Biochemist: A tryptophan on a β-strand marks this site on a DUF4194 domain-containing protein from Actinomycetes.

The target sequence is: MSVDTDEVEYDEVIDETSVSLFEGDEGGLDYVQRQALVALLKQRFISARTHPRDYDTLREHEQLLRSRLNDLFLDLQIDRDREVAWKRQASPEGGGRFPTLLHDTSWTREETLVLVHLRDRLRAGQAGGDLRVYVDRDDIIDYVASYRPTHATDESGDEKRARNAVLSVAKAGLLIGTASEDRFEISEAVEPLLPLELLQELLEALQKANGTESAEAAPEDADADLFDEENDE

The starting minibinder is: SNVYNQRFLQITLYIGPSSLTKERVKEFIREFGRRHGIEIVAVAADLGEEIIKMILFAGVPEDLLEELKERLYELARRS

Co-folded model of the target and the binder:
Amino acid sequence: MSVDTDEVEYDEVIDETSVSLFEGDEGGLDYVQRQALVALLKQRFISARTHPRDYDTLREHEQLLRSRLNDLFLDLQIDRDREVAWKRQASPEGGGRFPTLLHDTSWTREETLVLVHLRDRLRAGQAGGDLRVYVDRDDIIDYVASYRPTHATDESGDEKRARNAVLSVAKAGLLIGTASEDRFEISEAVEPLLPLELLQELLEALQKANGTESAEAAPEDADADLFDEENDE
Amino acid sequence: SNVYNQRFLQITLYIGPSSLTKERVKEFIREFGRRHGIEIVAVAADLGEEIIKMILFAGVPEDLLEELKERLYELARRS
């Protein structure tokens, strides 16, 4: 009969940086670090304003959390001035694509107009020195309504779509609730989402599509320096 | 005008150093649409660090959307 001494579990170098949180756990992050990682994976972004503990954990353990995201073909992005962090899809150097866990972002016309308004309000408030920029729900809805096609006949349906768009943008975390149900704080995460250059091209494209039949161009007469009516053609 | 009743898809191209411009990307998408008999309206911005962010207005069928993405990444690689 042979010897059966194959004891190979004598790993005395099991370091204290490994944290077991459940039976069979071989993860290398502690509880708080795992919470921040989960937040990064579940949310489109995290920020010091909306996720203060997760954001602080990320800043303290940036390399560890980046490494875990990298194992999923994701890269960590941090805007230190706005204190916002998000993930993005990595790309191979030779071209092509890695498998992705990310979904493309899609927005309705109304949701896009909400985002445009938020970006403009954020810019104006920051130029005036505001630390936090707020907007009323009704102002957003009015802005969306100002882009209705001139032949539109369903005001009730259009208003419902505008209200739903505000809710959807808030669920994405880009509008932050206040004590008043009709007033929001605008998340600074809107800035990396909708740069000014993109904003100008998007507004021009939306106006061209809405006003091509026979009506006047844009119906609004707001700040001229915000709104360019140049025909691109 | 039905193109602008579709959902806007936000696609970010992550490209390295290349000569690929947002204008070339927009033209490529327009040509892709013409070849498939669909209208695609694209807006794009350079986000610095060689990232181009795009929003597609058109109702691109899901199978063509994946092909469009693959062709865009191939275009970026060749640049």
């Amino acid at each position: 009969m042979s010897v059966d001494t194959d004891e190979v579990e004598y790993d005395e170098v099991i370091d204290e940086t490994s944290v077991s949180l459940f039976e069979g756990d071989e993860g290398g992050l502690d509880y708080v670090q795992r919470q921040a990682l989960v937040a990064l994976l579940k949310q489109r972004f995290i920020s010091a304003r909306t996720h203060p503990r997760d954001y602080d954990t990320l800043r303290e353990h940036e390399q560890l959390l980046r490494s875990r995201l990298n194992d999923l073909f994701l890269d960590l992005q941090i805007d230190r001035d706005r204190e916002v962090a998000w993930k993005r899809q990595a790309s191979p150097e030779g071209g092509g694509r890695f498998p992705t866990l990310l979904h493309d972002t899609s927005w309705t016309r109304e949701e896009t107009l909400v985002l445009v308004h938020l970006r403009d309000r954020l810019r104006a408030g920051q130029a005036g020195g505001d630390l936090r920029v707020y907007v009323d729900r009704d102002d957003i809805i009015d802005y969306v309504a100002s882009y209705r096609p001139t032949h539109a006949t369903d005001e009730s349906g259009d208003e419902k779509r505008a209200r739903n768009a505000v809710l959807s943008v808030a669920k994405a975390g880009l509008l932050i609730g206040t004590a008043s149900e009709d007033r929001f704080e605008i998340s600074e995460a809107v800035e990396p989402l909708l740069p000014l250059e993109l904003l100008q091209e998007l507004l021009e494209a939306l106006q061209k599509a809405n006003g091509t039949e026979s009506a006047e161009a844009a119906p609004e007469d707001a700040d001229a320096d915000l709104f360019d009516e140049e025909n691109d053609e | 005008s039905n193109v602008y009743n579709q959902r806007f898809l936000q696609i970010t191209l992550y490209i390295g150093p290349s000569s690929l411009t947002k204008e070339r990307v927009k033209e490529f998408i327009r040509e892709f649409g013409r070849r498939h008999g669909i209208e695609i309206v694209a807006v794009a911005a350079d986000l610095g660090e060689e990232i181009i962010k795009m929003i597609l207005f058109a109702g691109v069928p899901e199978d063509l959307l994946e092909e469009l993405k693959e062709r865009l990444y191939e275009l970026a690689r060749r640049s």

How do they meet?

Structural biologist: The binder's first strand pairs with the target strand carrying that tryptophan, W107. Its second and third strands cover target L198 and L202, while its first helix faces the acidic E197 and E201. The binder has 79 residues, so every higher number belongs to the target. All structures and outcomes here are computed rather than measured, and real binding may differ.

Biochemist: Binder A45, in the second strand, rests against target E197 and L198. What does A45K do?

Structural biologist: Predicted affinity decreases. Lysine keeps the E197 contact but loses L198, and the binder shifts, giving up Q10's backbone pairing with T105 and Y14's packing against R88 and Q89. The long side chain may fit poorly here.

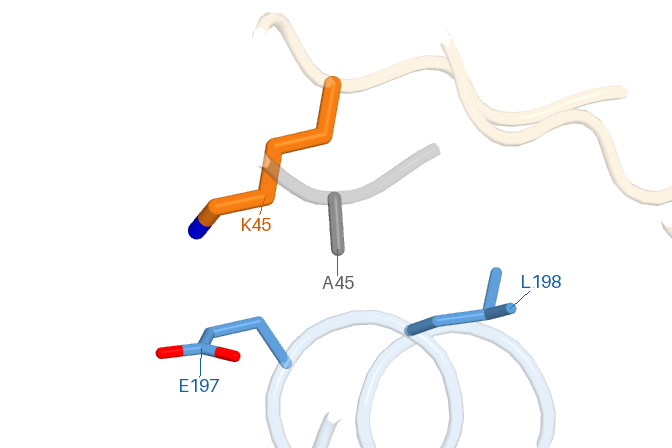
Binder A45K beside target E197 and L198, with the old side chain gray, the new one orange and target residues blue. In every panel, a dashed line is a polar contact in that particular model; the description keeps to bonds found in a majority of the models.

Biochemist: And A45D, at the same spot?

Structural biologist: Again predicted affinity decreases. Aspartate touches L198 but no longer E197, and binder L47, K53 and F57 lose hydrophobic contacts. Since both charges fare worse, size or the cost of burying a charge is a likelier cause than its sign.

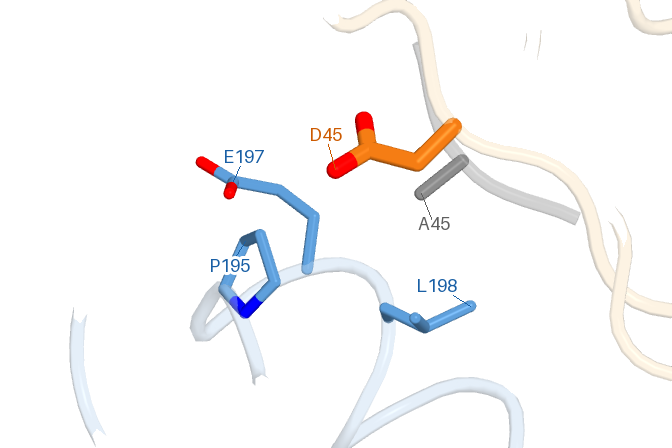
A45D with target P195, E197 and L198.

Biochemist: I11, in the first strand, only grazes target D104. What about I11Y?

Structural biologist: Predicted affinity is about the same. Tyrosine also just grazes D104, so the ring seems to add little. The pose shifts and some K53 and F57 contacts disappear without evident cost. The starting design remains the current lead.

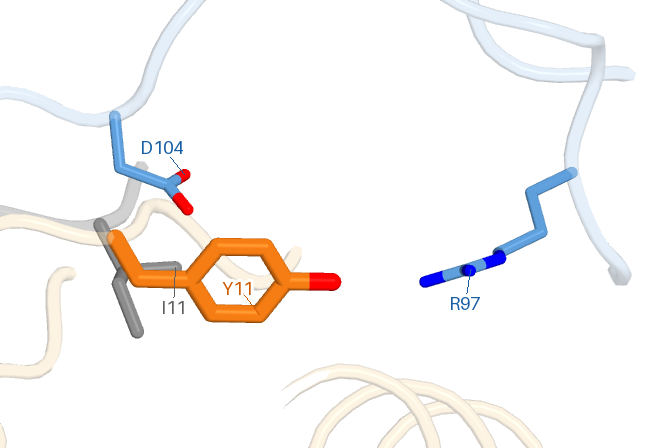
I11Y near target R97 and D104.

Biochemist: Take L9Q, Y14Q and I55E together. In the first strand, L9 touches target S106 and Y14 touches R88 and Q89; in the third, I55 covers L198 and L202.

Structural biologist: Predicted affinity decreases sharply, and the binder cannot be placed reliably. A charge against two leucines is plausibly costly, but either glutamine could contribute too.

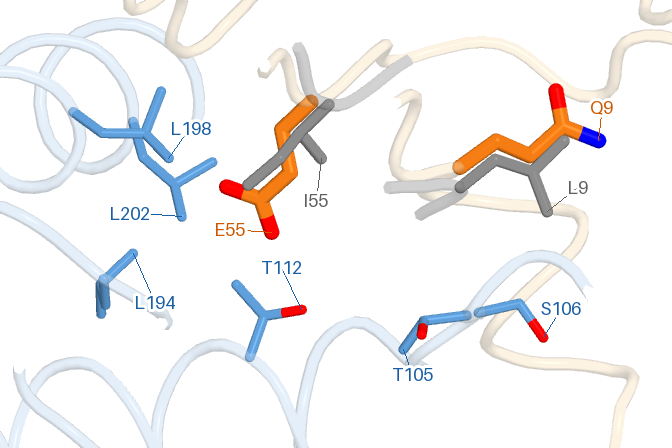
I55E and L9Q laid onto the earlier pose, with target S106, L198 and L202.

Biochemist: K69, in the second helix, forms a salt bridge with target D104. What happens with K69A?

Structural biologist: Predicted affinity decreases, and the binding arrangement becomes uncertain. Alanine cannot make that bridge, which suggests the charge pair helps anchor the helix.

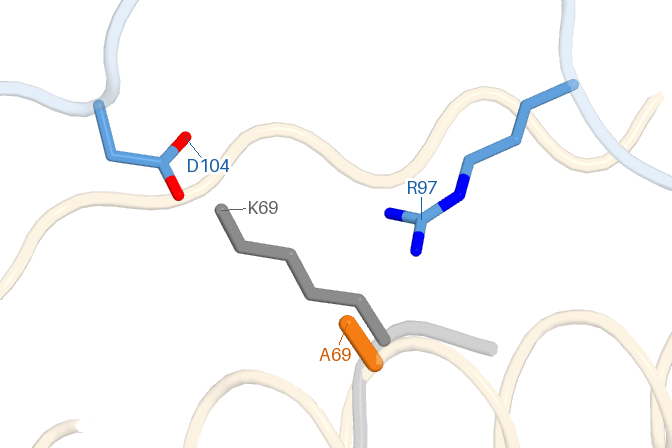
K69A opposite target R97 and D104.

Biochemist: How about D46N, I55L and K69Q? D46, in the second strand, brushes target E197, while I55 has its leucine contacts and K69 its bridge.

Structural biologist: This mutant decreases predicted affinity, with no dependable pose. Losing the lysine's charge would fit the K69A result, though the other substitutions may share the blame.

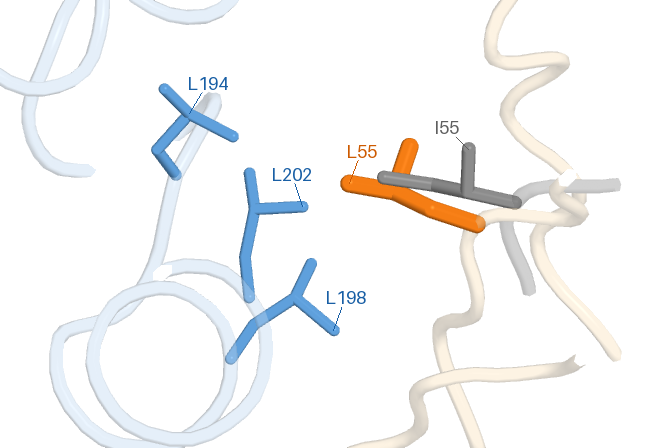
I55L among target L194, L198 and L202.

Biochemist: E66, in the second helix, has no stable target contact. What does E66Y change?

Structural biologist: Predicted affinity hardly moves, so it is not kept. The binder shifts and K69 gains packing against D104, but the tyrosine finds no lasting partner, probably explaining the indifference.

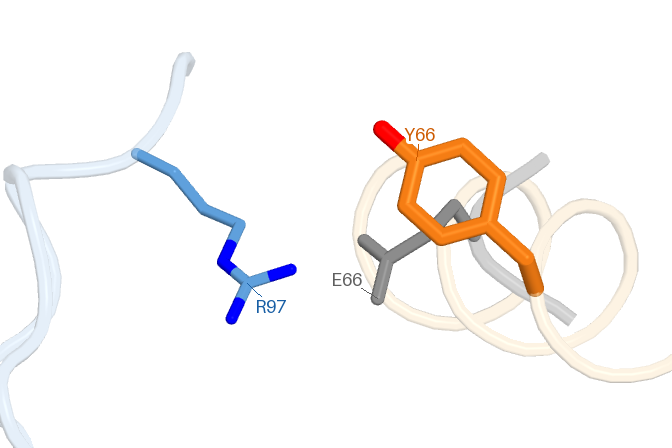
E66Y with target R97.

Biochemist: Consider V43E, I51Q and E70W. V43, in the second strand, lies against target L198 and E201. I51 in the third strand skims R88, and E70 in the second helix skims R97.

Structural biologist: There is a large decrease in predicted affinity, and no trustworthy pose. I suspect the glutamate, placed beside a leucine and another acid, but its effect is not isolated.

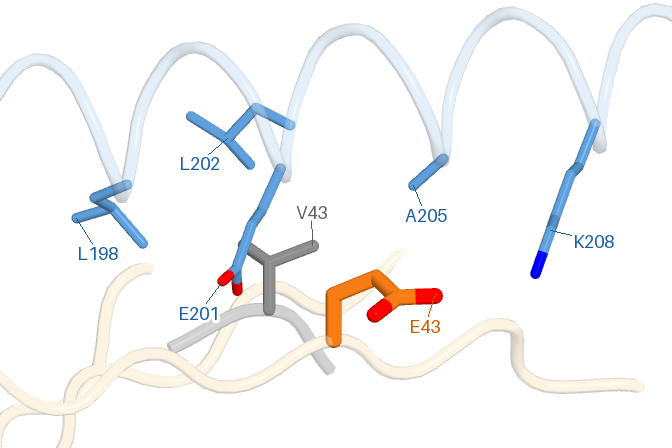
V43E facing target L198, E201 and L202.

Biochemist: What of R7H, L9F and K26H? R7, in the first strand, hydrogen-bonds to target S106, leans on W107 and pairs with E111. L9 touches S106, and K26 in the first helix pairs with E201.

Structural biologist: Predicted affinity decreases, and the new contacts are too uncertain to describe. Histidine is shorter and mostly neutral, so both salt bridges may suffer. The phenylalanine's part is unknown.

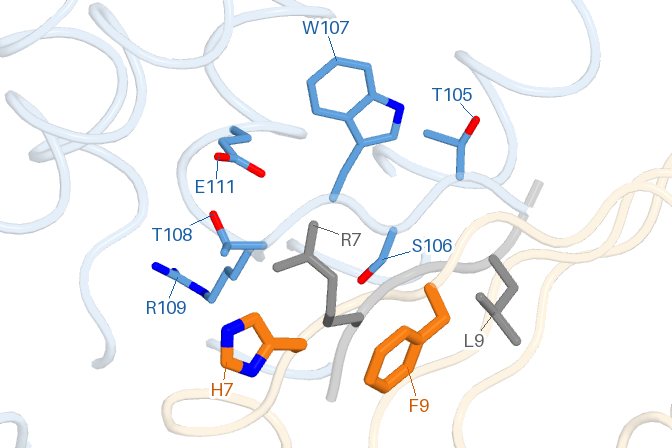
R7H and L9F alongside target S106, W107 and E111.

Biochemist: And Y4D, F8M and K69T? Loop residue Y4 brushes target R109, and K69 bridges to D104. F8, in the first strand, pairs backbones with W107 and nestles against T108, R109, L202 and L206.

Structural biologist: Predicted affinity decreases here too, without a settled pose. Methionine may fill the ring's space less well, but losing K69 could suffice.

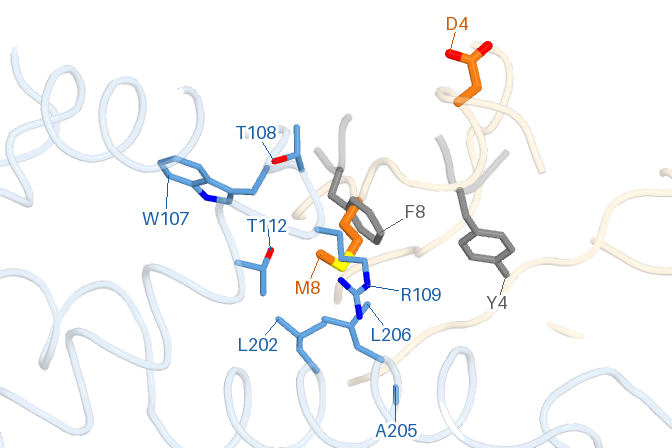
F8M and Y4D with target W107, R109, L202 and L206.

Biochemist: Suppose Y4N comes with A44M and A45G. Y4 brushes target R109, second-strand A44 lightly touches E197, L198 and E201, and A45 rests on E197 and L198.

Structural biologist: Predicted affinity stays roughly level, and the mutant is not kept. M44 makes a backbone hydrogen bond with E201, G45 keeps only faint contact, and N4 has no steady partner. Lost contacts at L47 and K53 may offset the new bond. Tolerance of glycine fits a preference for small residues at 45.

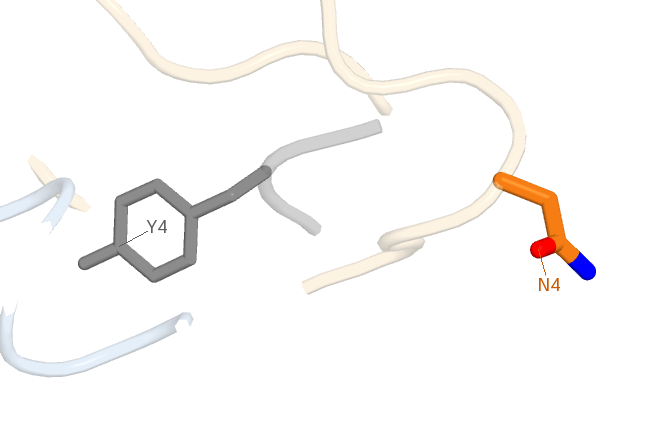
Y4N, with the old binder laid onto the new pose and no target residue near enough to draw.

Biochemist: What does V43R do alone, replacing the valine against target L198 and E201?

Structural biologist: It decreases predicted affinity and leaves the placement in doubt. Arginine could in principle pair with E201, yet both mutants with a charge here lose ground, suggesting a compact nonpolar residue suits it. The starting design is still the current lead.

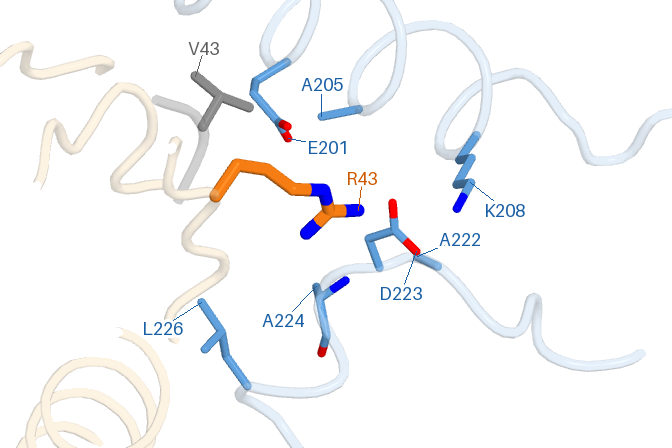
V43R near target E201, A205 and K208.

Biochemist: How do V3A, S18T and F57E fare? V3 and S18 sit in loops without stable target contacts, and F57, in the third strand, covers target L202 and A205.

Structural biologist: Predicted affinity increases, and all three substitutions enter the current lead. A3 grazes R109 and P149, while T18 and E57 have no steady partners. Elsewhere, binder Q6 gains backbone pairing with R109, Y14 a backbone hydrogen bond with S91, and Y4 packing against R161, though V43, A45 and L47 lose some packing. Longer strand pairing may outweigh those losses, but no single substitution can take the credit.

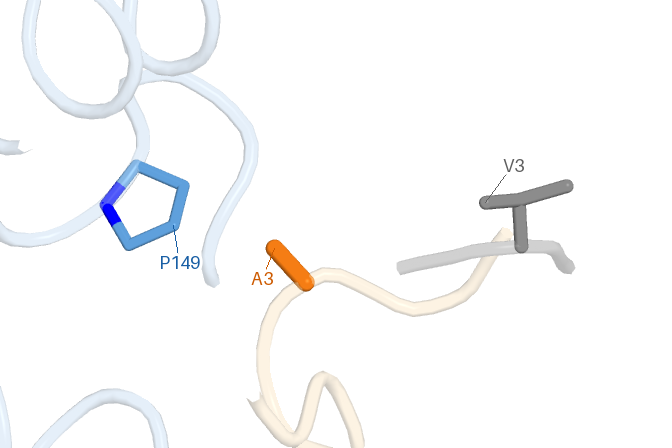
V3A near target P149, with the old binder laid onto the new pose.

Biochemist: A58, in the loop after the third strand, makes no consistent target contact. What about A58Q?

Structural biologist: Predicted affinity increases greatly, making this mutant the current lead. Glutamine hydrogen-bonds to target S106. The binder also shifts: F8 gains T112 and loses L206, K22 leaves E201 and packs against E197, and K26 gains a salt bridge with E197. The amide probably reinforces the strand pairing by reaching a hydroxyl that alanine cannot bond with.

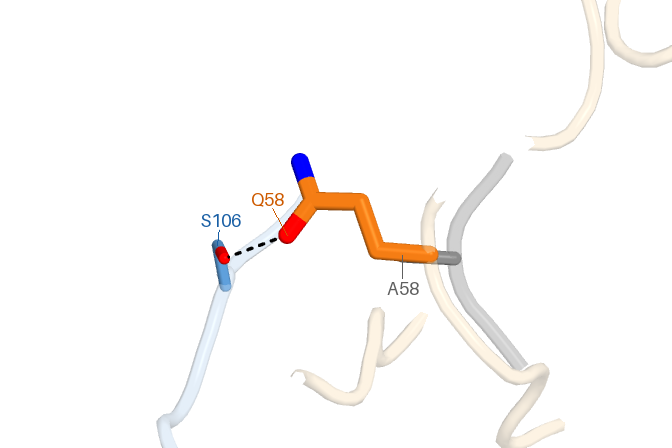
A58Q beside target S106.

Biochemist: From there, take Y4E, E50D and Y73K. Y4 now lies against target P149 and A152, third-strand E50 grazes R88, and Y73 in the second helix leans on R97.

Structural biologist: The result is a decrease in predicted affinity. E4 sits near acidic D158, D50 has no steady contact, and K73 only skims S91, G96 and R97. Repulsion and lost aromatic packing are both plausible causes.

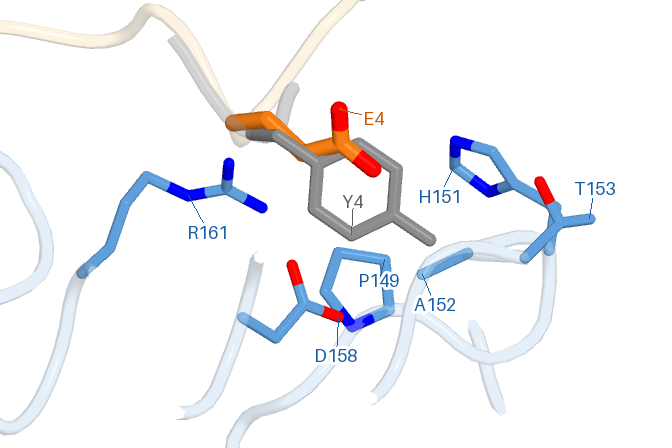
Y4E with target P149, A152 and D158.

Biochemist: And L9Q by itself? In the current lead, that leucine touches target D104 and S106.

Structural biologist: Predicted affinity decreases steeply. Glutamine keeps D104 but loses S106. The contact change looks modest for such a cost, so leucine may also shield the paired strands from water. This substitution could have contributed to the earlier triple mutant's decline.

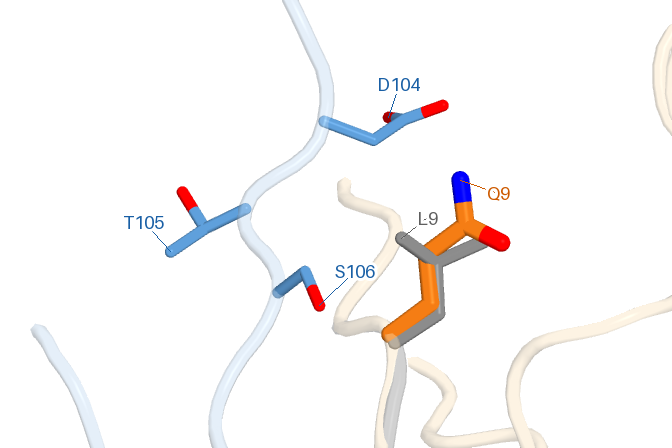
L9Q against target D104, T105 and S106.

Biochemist: R30, in the first helix, has a salt bridge with target E201. What follows from R30A?

Structural biologist: Predicted affinity is essentially unchanged, and the current lead keeps its arginine. Alanine loses the bridge, while F8 regains L206. The bridge may be dispensable because K26 also pairs with E201.

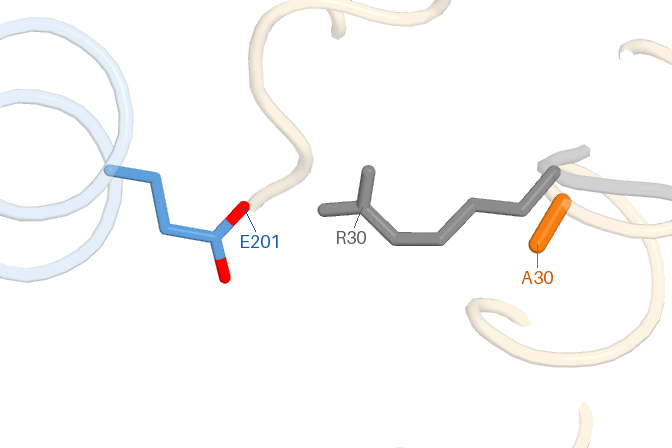
R30A opposite target E201.

Biochemist: What if Y4E and E50D come with K69S? Y4 covers target P149 and A152, E50 grazes R88, and K69 bridges to D104 while lying near positive R97.

Structural biologist: Predicted affinity decreases by a wide margin. E4 touches A152 but again approaches D158, D50 grazes R88, and S69 merely brushes R97. The drop is larger than with Y73K as the third substitution, which points toward the lost D104 bridge, in line with K69A.

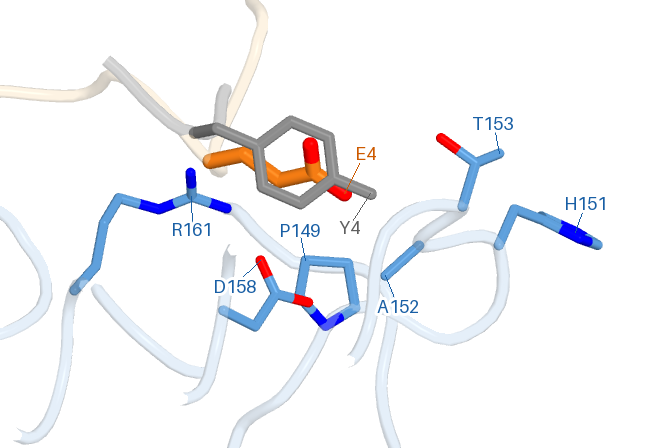
Y4E in the mutant carrying K69S, with target P149, A152 and D158.

Biochemist: Which design comes out best overall?

Structural biologist: The one carrying V3A, S18T, F57E and A58Q. Its predicted affinity is far above the starting design's, and its interface is modelled with confidence.

Its sequence is: SNAYNQRFLQITLYIGPTSLTKERVKEFIREFGRRHGIEIVAVAADLGEEIIKMILEQGVPEDLLEELKERLYELARRS

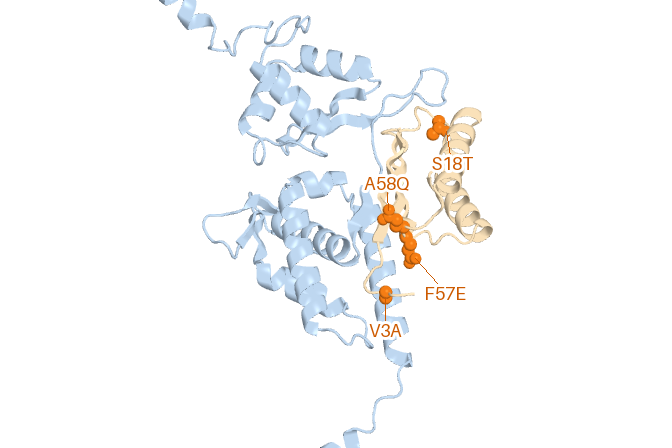
The final complex, with the target pale blue, the binder pale orange and side chains that differ from the start as orange spheres.

Biochemist: So what does this target want from a binder?

Structural biologist: The predictions favor a paired strand, with the backbones of binder Q6, F8 and Q10 bonded to target R109, W107 and T105. Around it, single substitutions give the clearest support for hydrophobic leucine at 9, a glutamine at 58 that reaches S106, and a positive lysine at 69 facing D104.

Near target L198 and L202, they favor a small residue at 45 and a compact nonpolar one at 43. Isoleucine at 55, arginine at 7 and aromatic rings at 4, 8, 14 and 73 also appear useful, though that evidence comes from combined substitutions. Lysines on the first helix complement E197 and E201, whereas R30's bridge and the ring at 57 seem expendable.

The predictions argue against charges at 43 and 45, glutamine at 9 and removing the charge at 69. More tentatively, they disfavor an acid at 55 against the target's leucines, or at 4 beside its D158.